# Interface mutations in a nanobody designed against a sigma-70 region 4 protein

Target, an RNA polymerase sigma-70 region 4 domain-containing protein: MSRTYTTADIIQAAQWIWNGGPWKPSVEPGMPPPPTAPQHHGNNIVTMIDLQLAIDDYTLTCEPSKQRKHLARLAAFREVYGYDQTYATAAQRLGITRQTVKQWADQTLMTLTEYANSTYYMPDDNEGMA

Starting nanobody: EVQLVESGGGLVQPGGSLRLSCAASGFTVSNNAMSWVRQAPGKGLEWIGRIARYGRKVYNPSLKSLVTISRDNSKNTLYLQMNSLRAEDTATYYCATATLDIRTIYIMEYWGQGTTVTVSS

Computed backbone of the complex, before any changes:
């Protein structure tokens, strides 16, 4: 089972993780609900799991001194690619410059894509018991 | 309530092996990231490794050849197998669970009380 994810695969998975798919639900009163988006749960489920594992490695298993930095960069990634926000909107929400949002979100996208391709395709050792 | 209880510590000779257990209650081990961490006397915390909620394992590179993390989902228990133990492996060993709240980008940690391993000739 070879896993060769593109950044586009990772973006799609991020939208499913944070936003229920490529469709973005309305949360404001009085706005019409968006149409039901096509469901891609079969293929998206595997990619979502691999992205979640990459995110865990990036945040929970990185060197402790890097954890705060990685959490901040993940927040930029979430706004831009998970919630599908413009760099400008993400910048306003995060209180950083638009240039910094772009740098952090795109660097995190590349890193999580690399993690998903190189670190998370391993045989599952569920039991491990004697 | 979340509880983690480590056991299996004790005195072991250099070169020996030991398996530590971490019995979890109040949550399901297979649905959460689980970690082993140790603290040698007078030193800071040193992470050993982690098993992700879907079974993937990640180890501290300096310890990878000496330790194996596993779980038994039917017993809701996490294990740490340690081999070829040395005096420098003397420490209190903790299991912990950590979750990332993706909405707020915040990490929550819960820790056990620890079990002490002494490697001494």
């Amino acid at each position: 089972m070879s896993r060769t994810y593109t950044t586009a695969d990772i973006i799609q998975a991020a939208q499913w993780i944070w936003n229920g798919g490529p469709w973005k639900p309305s949360v404001e009163p009085g706005m019409p609900p968006p149409p039901t988006a096509p469901q891609h749960h079969g293929n998206n489920i595997v990619t979502m799991i691999d992205l979640q594992l990459a995110i865990d490695d990036y945040t929970l298993t990185c060197e402790p001194s890097k954890q705060r930095k990685h959490l901040a960069r993940l927040a930029a990634f979430r706004e831009v690619y998970g919630y599908d926000q413009t760099y400008a909107t993400a910048a306003q929400r995060l209180g950083i410059t638009r240039q910094t949002v772009k740098q952090w979100a795109d660097q995190t996208l590349m890193t999580l894509t690399e993690y998903a391709n190189s670190t998370y395709y391993m045989p599952d050792d569920n039991e491990g018991m004697a | 309530e979340v509880q983690l209880v480590e056991s299996g510590g004790g005195l072991v000779q250099p070169g020996g092996s030991l398996r530590l257990s971490c019995a979890a209650s109040g949550f399901t081990v297979s649905n959460n990231a689980m970690s082993w961490v140790r603290q040698a006397p007078g030193k800071g915390l040193e992470w050993i490794g982690r098993i992700a909620r879907y079974g993937r394992k990640v180890y501290n590179p300096s310890l990878k050849s000496l330790v194996t993390i596993s779980r038994d989902n039917s017993k809701n228990t996490l294990y740490l197998q340690m081999n070829s133990l040395r005096a420098e492996d003397t420490a209190t060993y903790y299991c912990a669970t950590a979750t990332l709240d993706i909405r707020t980008i915040y990490i929550m940690e819960y820790w056990g009380q620890g079990t002490t391993v002494t490697v001494s000739s």

The site is largely helical. The nanobody's CDR3 covers a hydrophobic patch formed by target W18, L60, L71, L74 and A75 and bordered by R78. Its CDR2 meets target L53, the loop residue T61 and the stretch around T119 and M122. Both chains are numbered sequentially, without an antibody numbering scheme.

All structures and effects described here are computational predictions about the interface, not measurements. Each step mutates the running best, initially the starting nanobody, and is compared with it.

## 1. A33→M + R53→Y

With A33→M + R53→Y, computed binding goes down sharply. Beforehand, A33 in CDR1 only grazes target L60, as R53 in CDR2 does target Q52. The variant cannot be placed reliably on the target, and neither mutation can be blamed alone. Both are dropped.

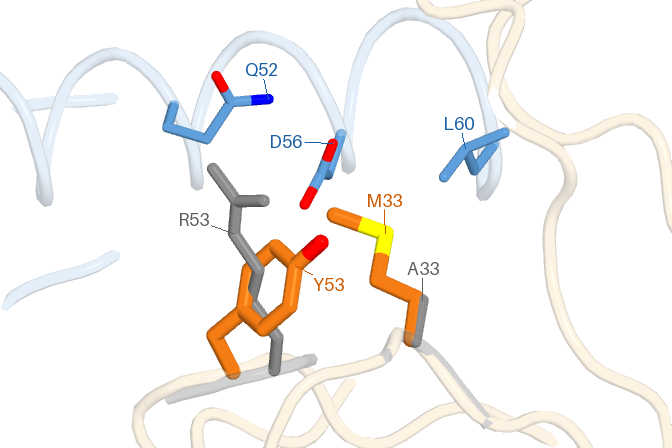
A33→M + R53→Y laid onto the earlier pose, with old side chains gray, new ones orange and target Q52, D56 and L60 blue. Each close-up shows one of several predicted models, with close polar atoms joined by dashes; some don't hold up in repeat predictions, and the text doesn't count them.

## 2. R56→F

R56→F is predicted to diminish binding greatly. This CDR2 arginine hydrogen-bonds to target T119 and rests against T119 and M122. A phenyl ring cannot supply that bond, which may be why no dependable pose emerges. R56 stays.

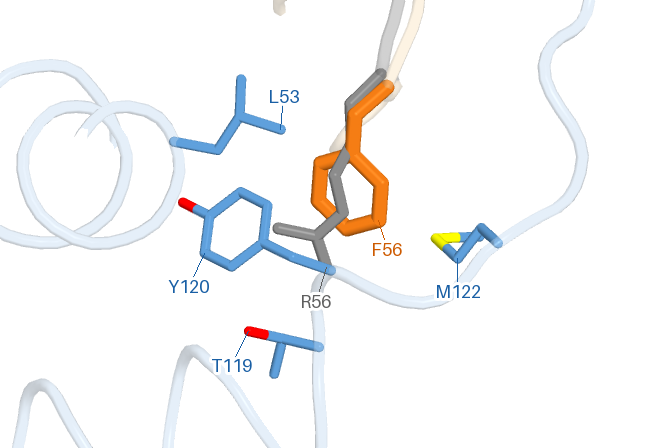
R56→F superposed on the earlier pose, near target L53, T119, Y120 and M122.

## 3. Y54→S

Computed binding goes up with Y54→S. The CDR2 tyrosine lies against target I49 and L53, whereas the serine, in a shifted pose, only brushes L53, D57 and residues from T119 to P123. Such faint contacts do not explain the gain, which may come from the repositioning. This variant becomes the running best.

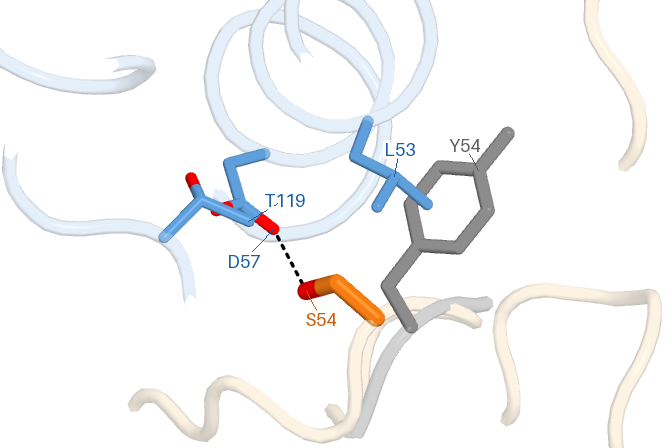
Y54→S, with the old binder laid onto the new pose beside target L53, D57 and T119.

## 4. I105→F + I107→E

The CDR3 pair I105→F + I107→E sends computed binding far down. Binder I105 normally sits among target L71, L74, A75 and R78, and binder I107 against L60, Q67 and L71. The variant's placement is uncertain. A rigid ring and a charge could each suit this greasy patch poorly, but their effects are not separated. Both isoleucines remain.

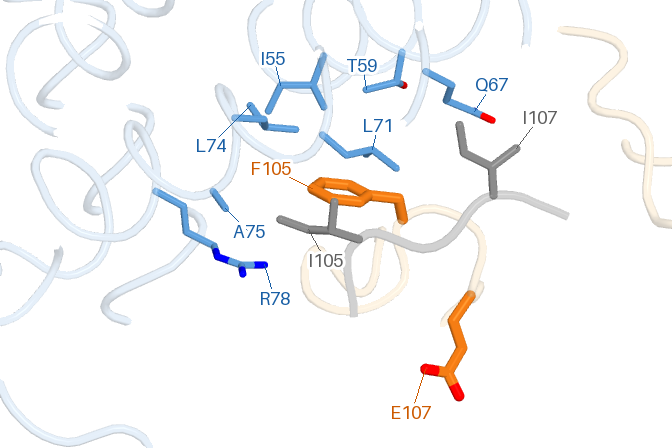
I105→F + I107→E near target Q67, L71, L74, A75 and R78.

## 5. R50→H

R50→H is predicted to diminish binding severely. In the running best, this CDR2 arginine contacts target L60 and T61 and hydrogen-bonds to the L60 backbone. The shorter histidine may not reach as far in this arrangement, though there is no trustworthy pose to confirm it. The running best is unchanged.

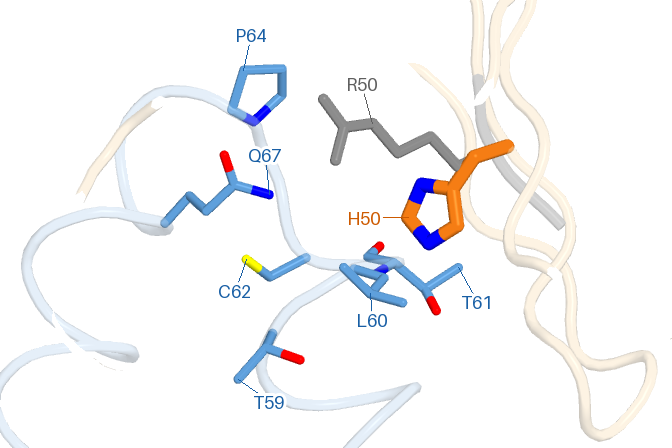
R50→H laid onto the earlier pose, alongside target L60, T61 and C62.

## 6. S54→R + Y106→E

Together, S54→R + Y106→E are predicted to boost binding. The pose shifts, and the serine's glancing contacts give way to an arginine that leans on target L53 and forms a salt bridge with D57. Binder position 106, in CDR3, has no lasting contact before or after. The charge pairing is a tempting explanation, but this step cannot assign the credit. Both mutations are carried forward.

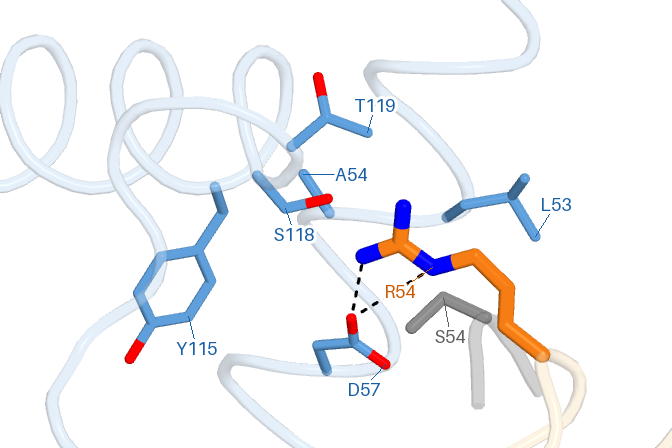
S54→R among target L53, D57, Y115 and S118.

## 7. R50→H

When R50→H is made in the new running best, computed binding goes up. Histidine keeps the arginine's contact with target T61 and its hydrogen bond to the C62 backbone. The bond to the target L60 backbone is lost, as is binder V58's contact with T61, so the contacts alone do not explain the gain. The contrast with step 5 suggests that histidine's fit depends on the pose. H50 is kept.

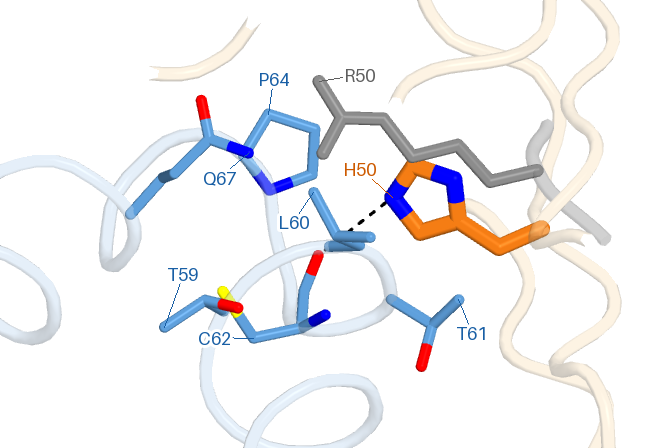
R50→H beside target L60, T61, C62 and P64.

## 8. L100→I

L100→I leaves computed binding about the same. This CDR3 leucine rests on target L60, and isoleucine touches both L60 and T59. Elsewhere, binder R19 gains a contact with target M129. The isomers appear to cover the surface comparably, and L100 is retained.

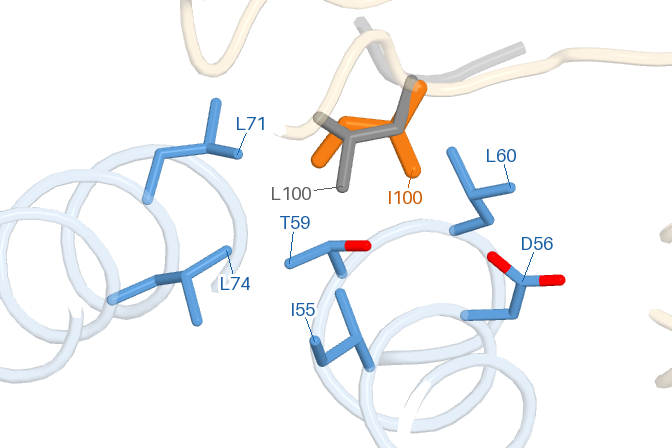
L100→I near target I55, T59 and L60.

## 9. L100→V

With L100→V, computed binding goes down. Valine touches target L60 just as leucine does, so no lost partner accounts for the decline. Being one carbon smaller, it may fill the space less completely. The mutation is discarded.

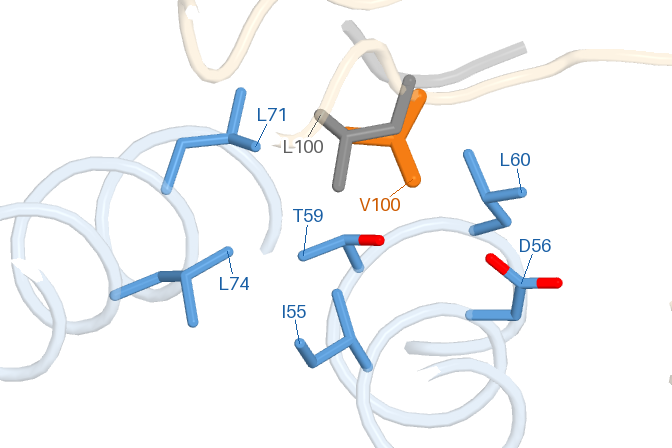
L100→V facing target T59, L60 and L71.

## 10. T104→I

T104→I makes little difference to computed binding. Threonine and isoleucine alike only skim target R78, so added hydrophobic surface at this CDR3 position probably has little to bury itself against. The running best keeps T104.

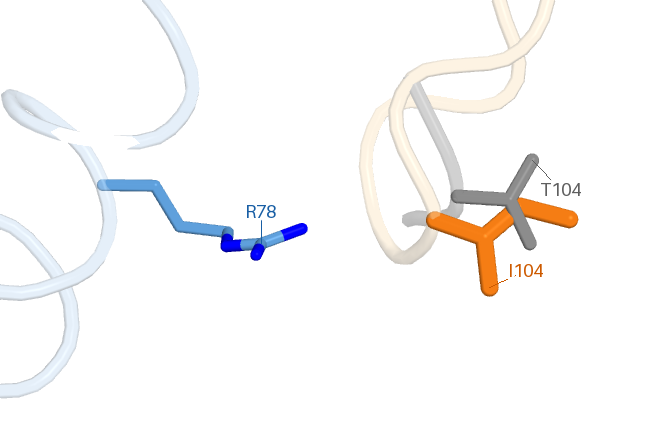
T104→I next to target R78.

## 11. L100→Y

L100→Y is predicted to diminish binding markedly. Tyrosine preserves the contact with target L60 and extends to I55 and D56. Its bulky, polar-tipped ring may crowd a space better matched to leucine or isoleucine: touching more of the target need not mean fitting it better. L100 stays.

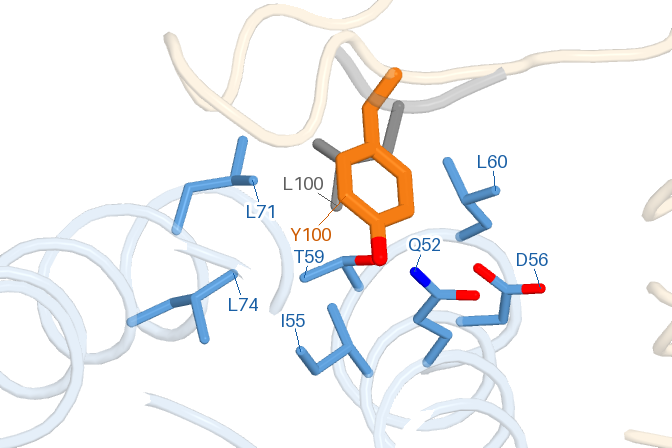
L100→Y alongside target I55, D56 and L60.

## 12. I105→Y

Computed binding goes down steeply with I105→Y. Tyrosine still meets target A75 and R78 but gives up L71 and L74. Binder I107 also loses target L71, and binder I102 loses I17. In exchange, binder L100 reaches target T59 and I102 gains a backbone hydrogen bond to R78. The ring seems to unsettle hydrophobic packing across CDR3, and it is not adopted.

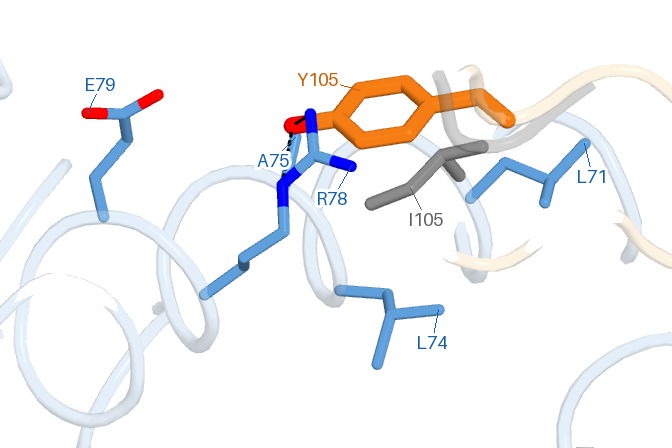
I105→Y among target L71, L74, A75 and R78.

## 13. R54→Y

After R54→Y, computed binding is essentially unchanged. Arginine contacts target L53, pairs with D57 and hydrogen-bonds to the Y115 backbone. Tyrosine lies against L53 and D57, hydrogen-bonds to D57 and makes a backbone-to-backbone bond with target M122, while binder A52 loses target T61. One set of polar contacts may offset the other. R54 remains.

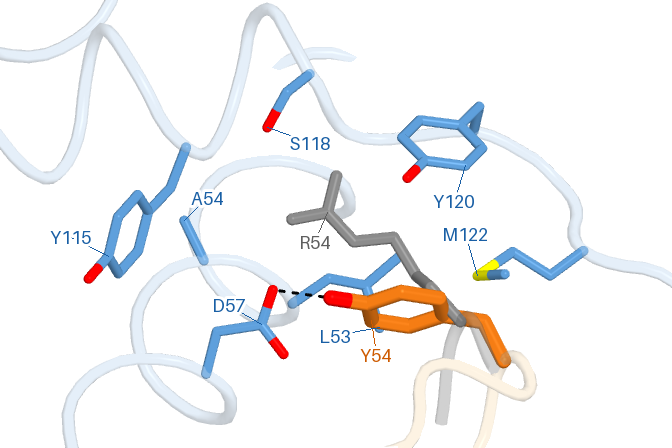
R54→Y near target L53, D57, Y115 and M122.

## 14. S30→K + I105→W

The combination S30→K + I105→W is predicted to diminish binding. Binder position 30, in CDR1, makes no stable contact in either form. Tryptophan keeps the isoleucine's partners and adds target W18, but its CDR3 neighbours gain and lose the same contacts as in step 12. That disturbance is a plausible cause, although K30 cannot be excluded. Keeping target L71 and L74 may explain why the loss is milder than with tyrosine. Neither mutation is retained.

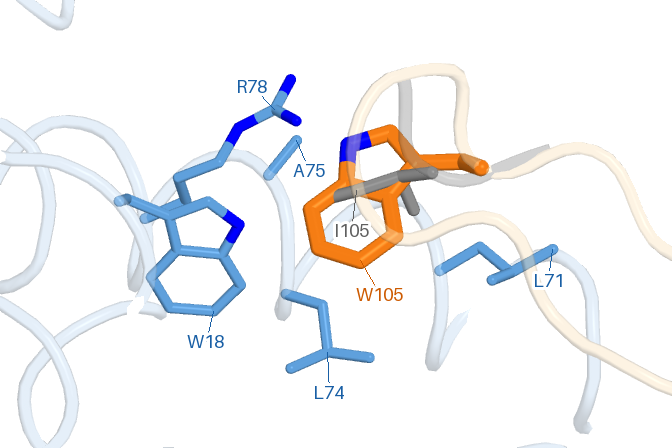
I105→W with target W18, L71, L74, A75 and R78.

## 15. R54→S

Computed binding holds roughly level with R54→S. Serine keeps the contact with target L53 but lacks the salt bridge to D57 and the bond to Y115. Those interactions therefore appear dispensable in this background, which cautions against crediting step 6 to arginine alone. The running best stands.

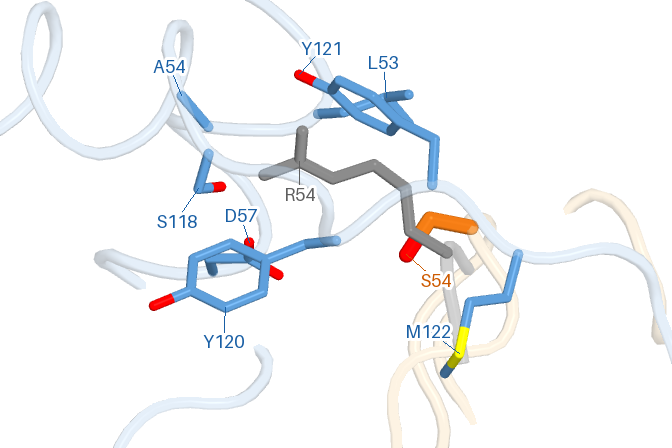
R54→S beside target L53, D57, Y120 and M122.

## The overall best design

The overall best is the variant from step 7. It differs from the start by R50→H + Y54→R + Y106→E, and its computed binding is far stronger, with a confidently predicted interface.

Final nanobody: EVQLVESGGGLVQPGGSLRLSCAASGFTVSNNAMSWVRQAPGKGLEWIGHIARRGRKVYNPSLKSLVTISRDNSKNTLYLQMNSLRAEDTATYYCATATLDIRTIEIMEYWGQGTTVTVSS

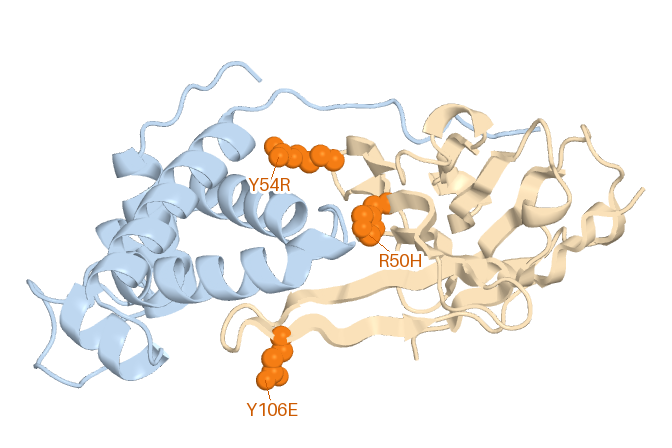
The whole final complex, with the target pale blue, the binder pale orange and side chains that differ from the start as orange spheres.

## What this target wants from a binder

In CDR3, the predictions favor medium-sized aliphatic side chains. Binder I105 sits on target L71, L74, A75 and R78; binder I107 on L60, Q67 and L71; and leucine or isoleucine at binder position 100 on L60. Binder I102 covers target I17, W18 and I55, and backbone hydrogen bonds link I102 to W18 and binder R103 to R78. Position 104 accepts threonine or isoleucine, while E106 is never tested alone.

In CDR2, the favored surface is more polar. In the final pose, histidine is preferred to arginine at binder position 50, against target T61 and the C62 backbone. Binder R53 and R54 pair with target D56 and D57, although tyrosine or serine at 54, each also touching target L53, serves about as well in that design. Binder R56 and K57 engage target Y120, with K57 also reaching M122. Outside these loops, binder A33 meets target L60, and framework W47 meets E63 and P64.

The predictions argue against aromatic rings at binder positions 56, 100 and 105, against shortening L100 to valine, and against the pairs A33→M + R53→Y and I105→F + I107→E. Preferences at positions 50 and 54 change with the surrounding design, so they are worth retesting whenever the pose moves.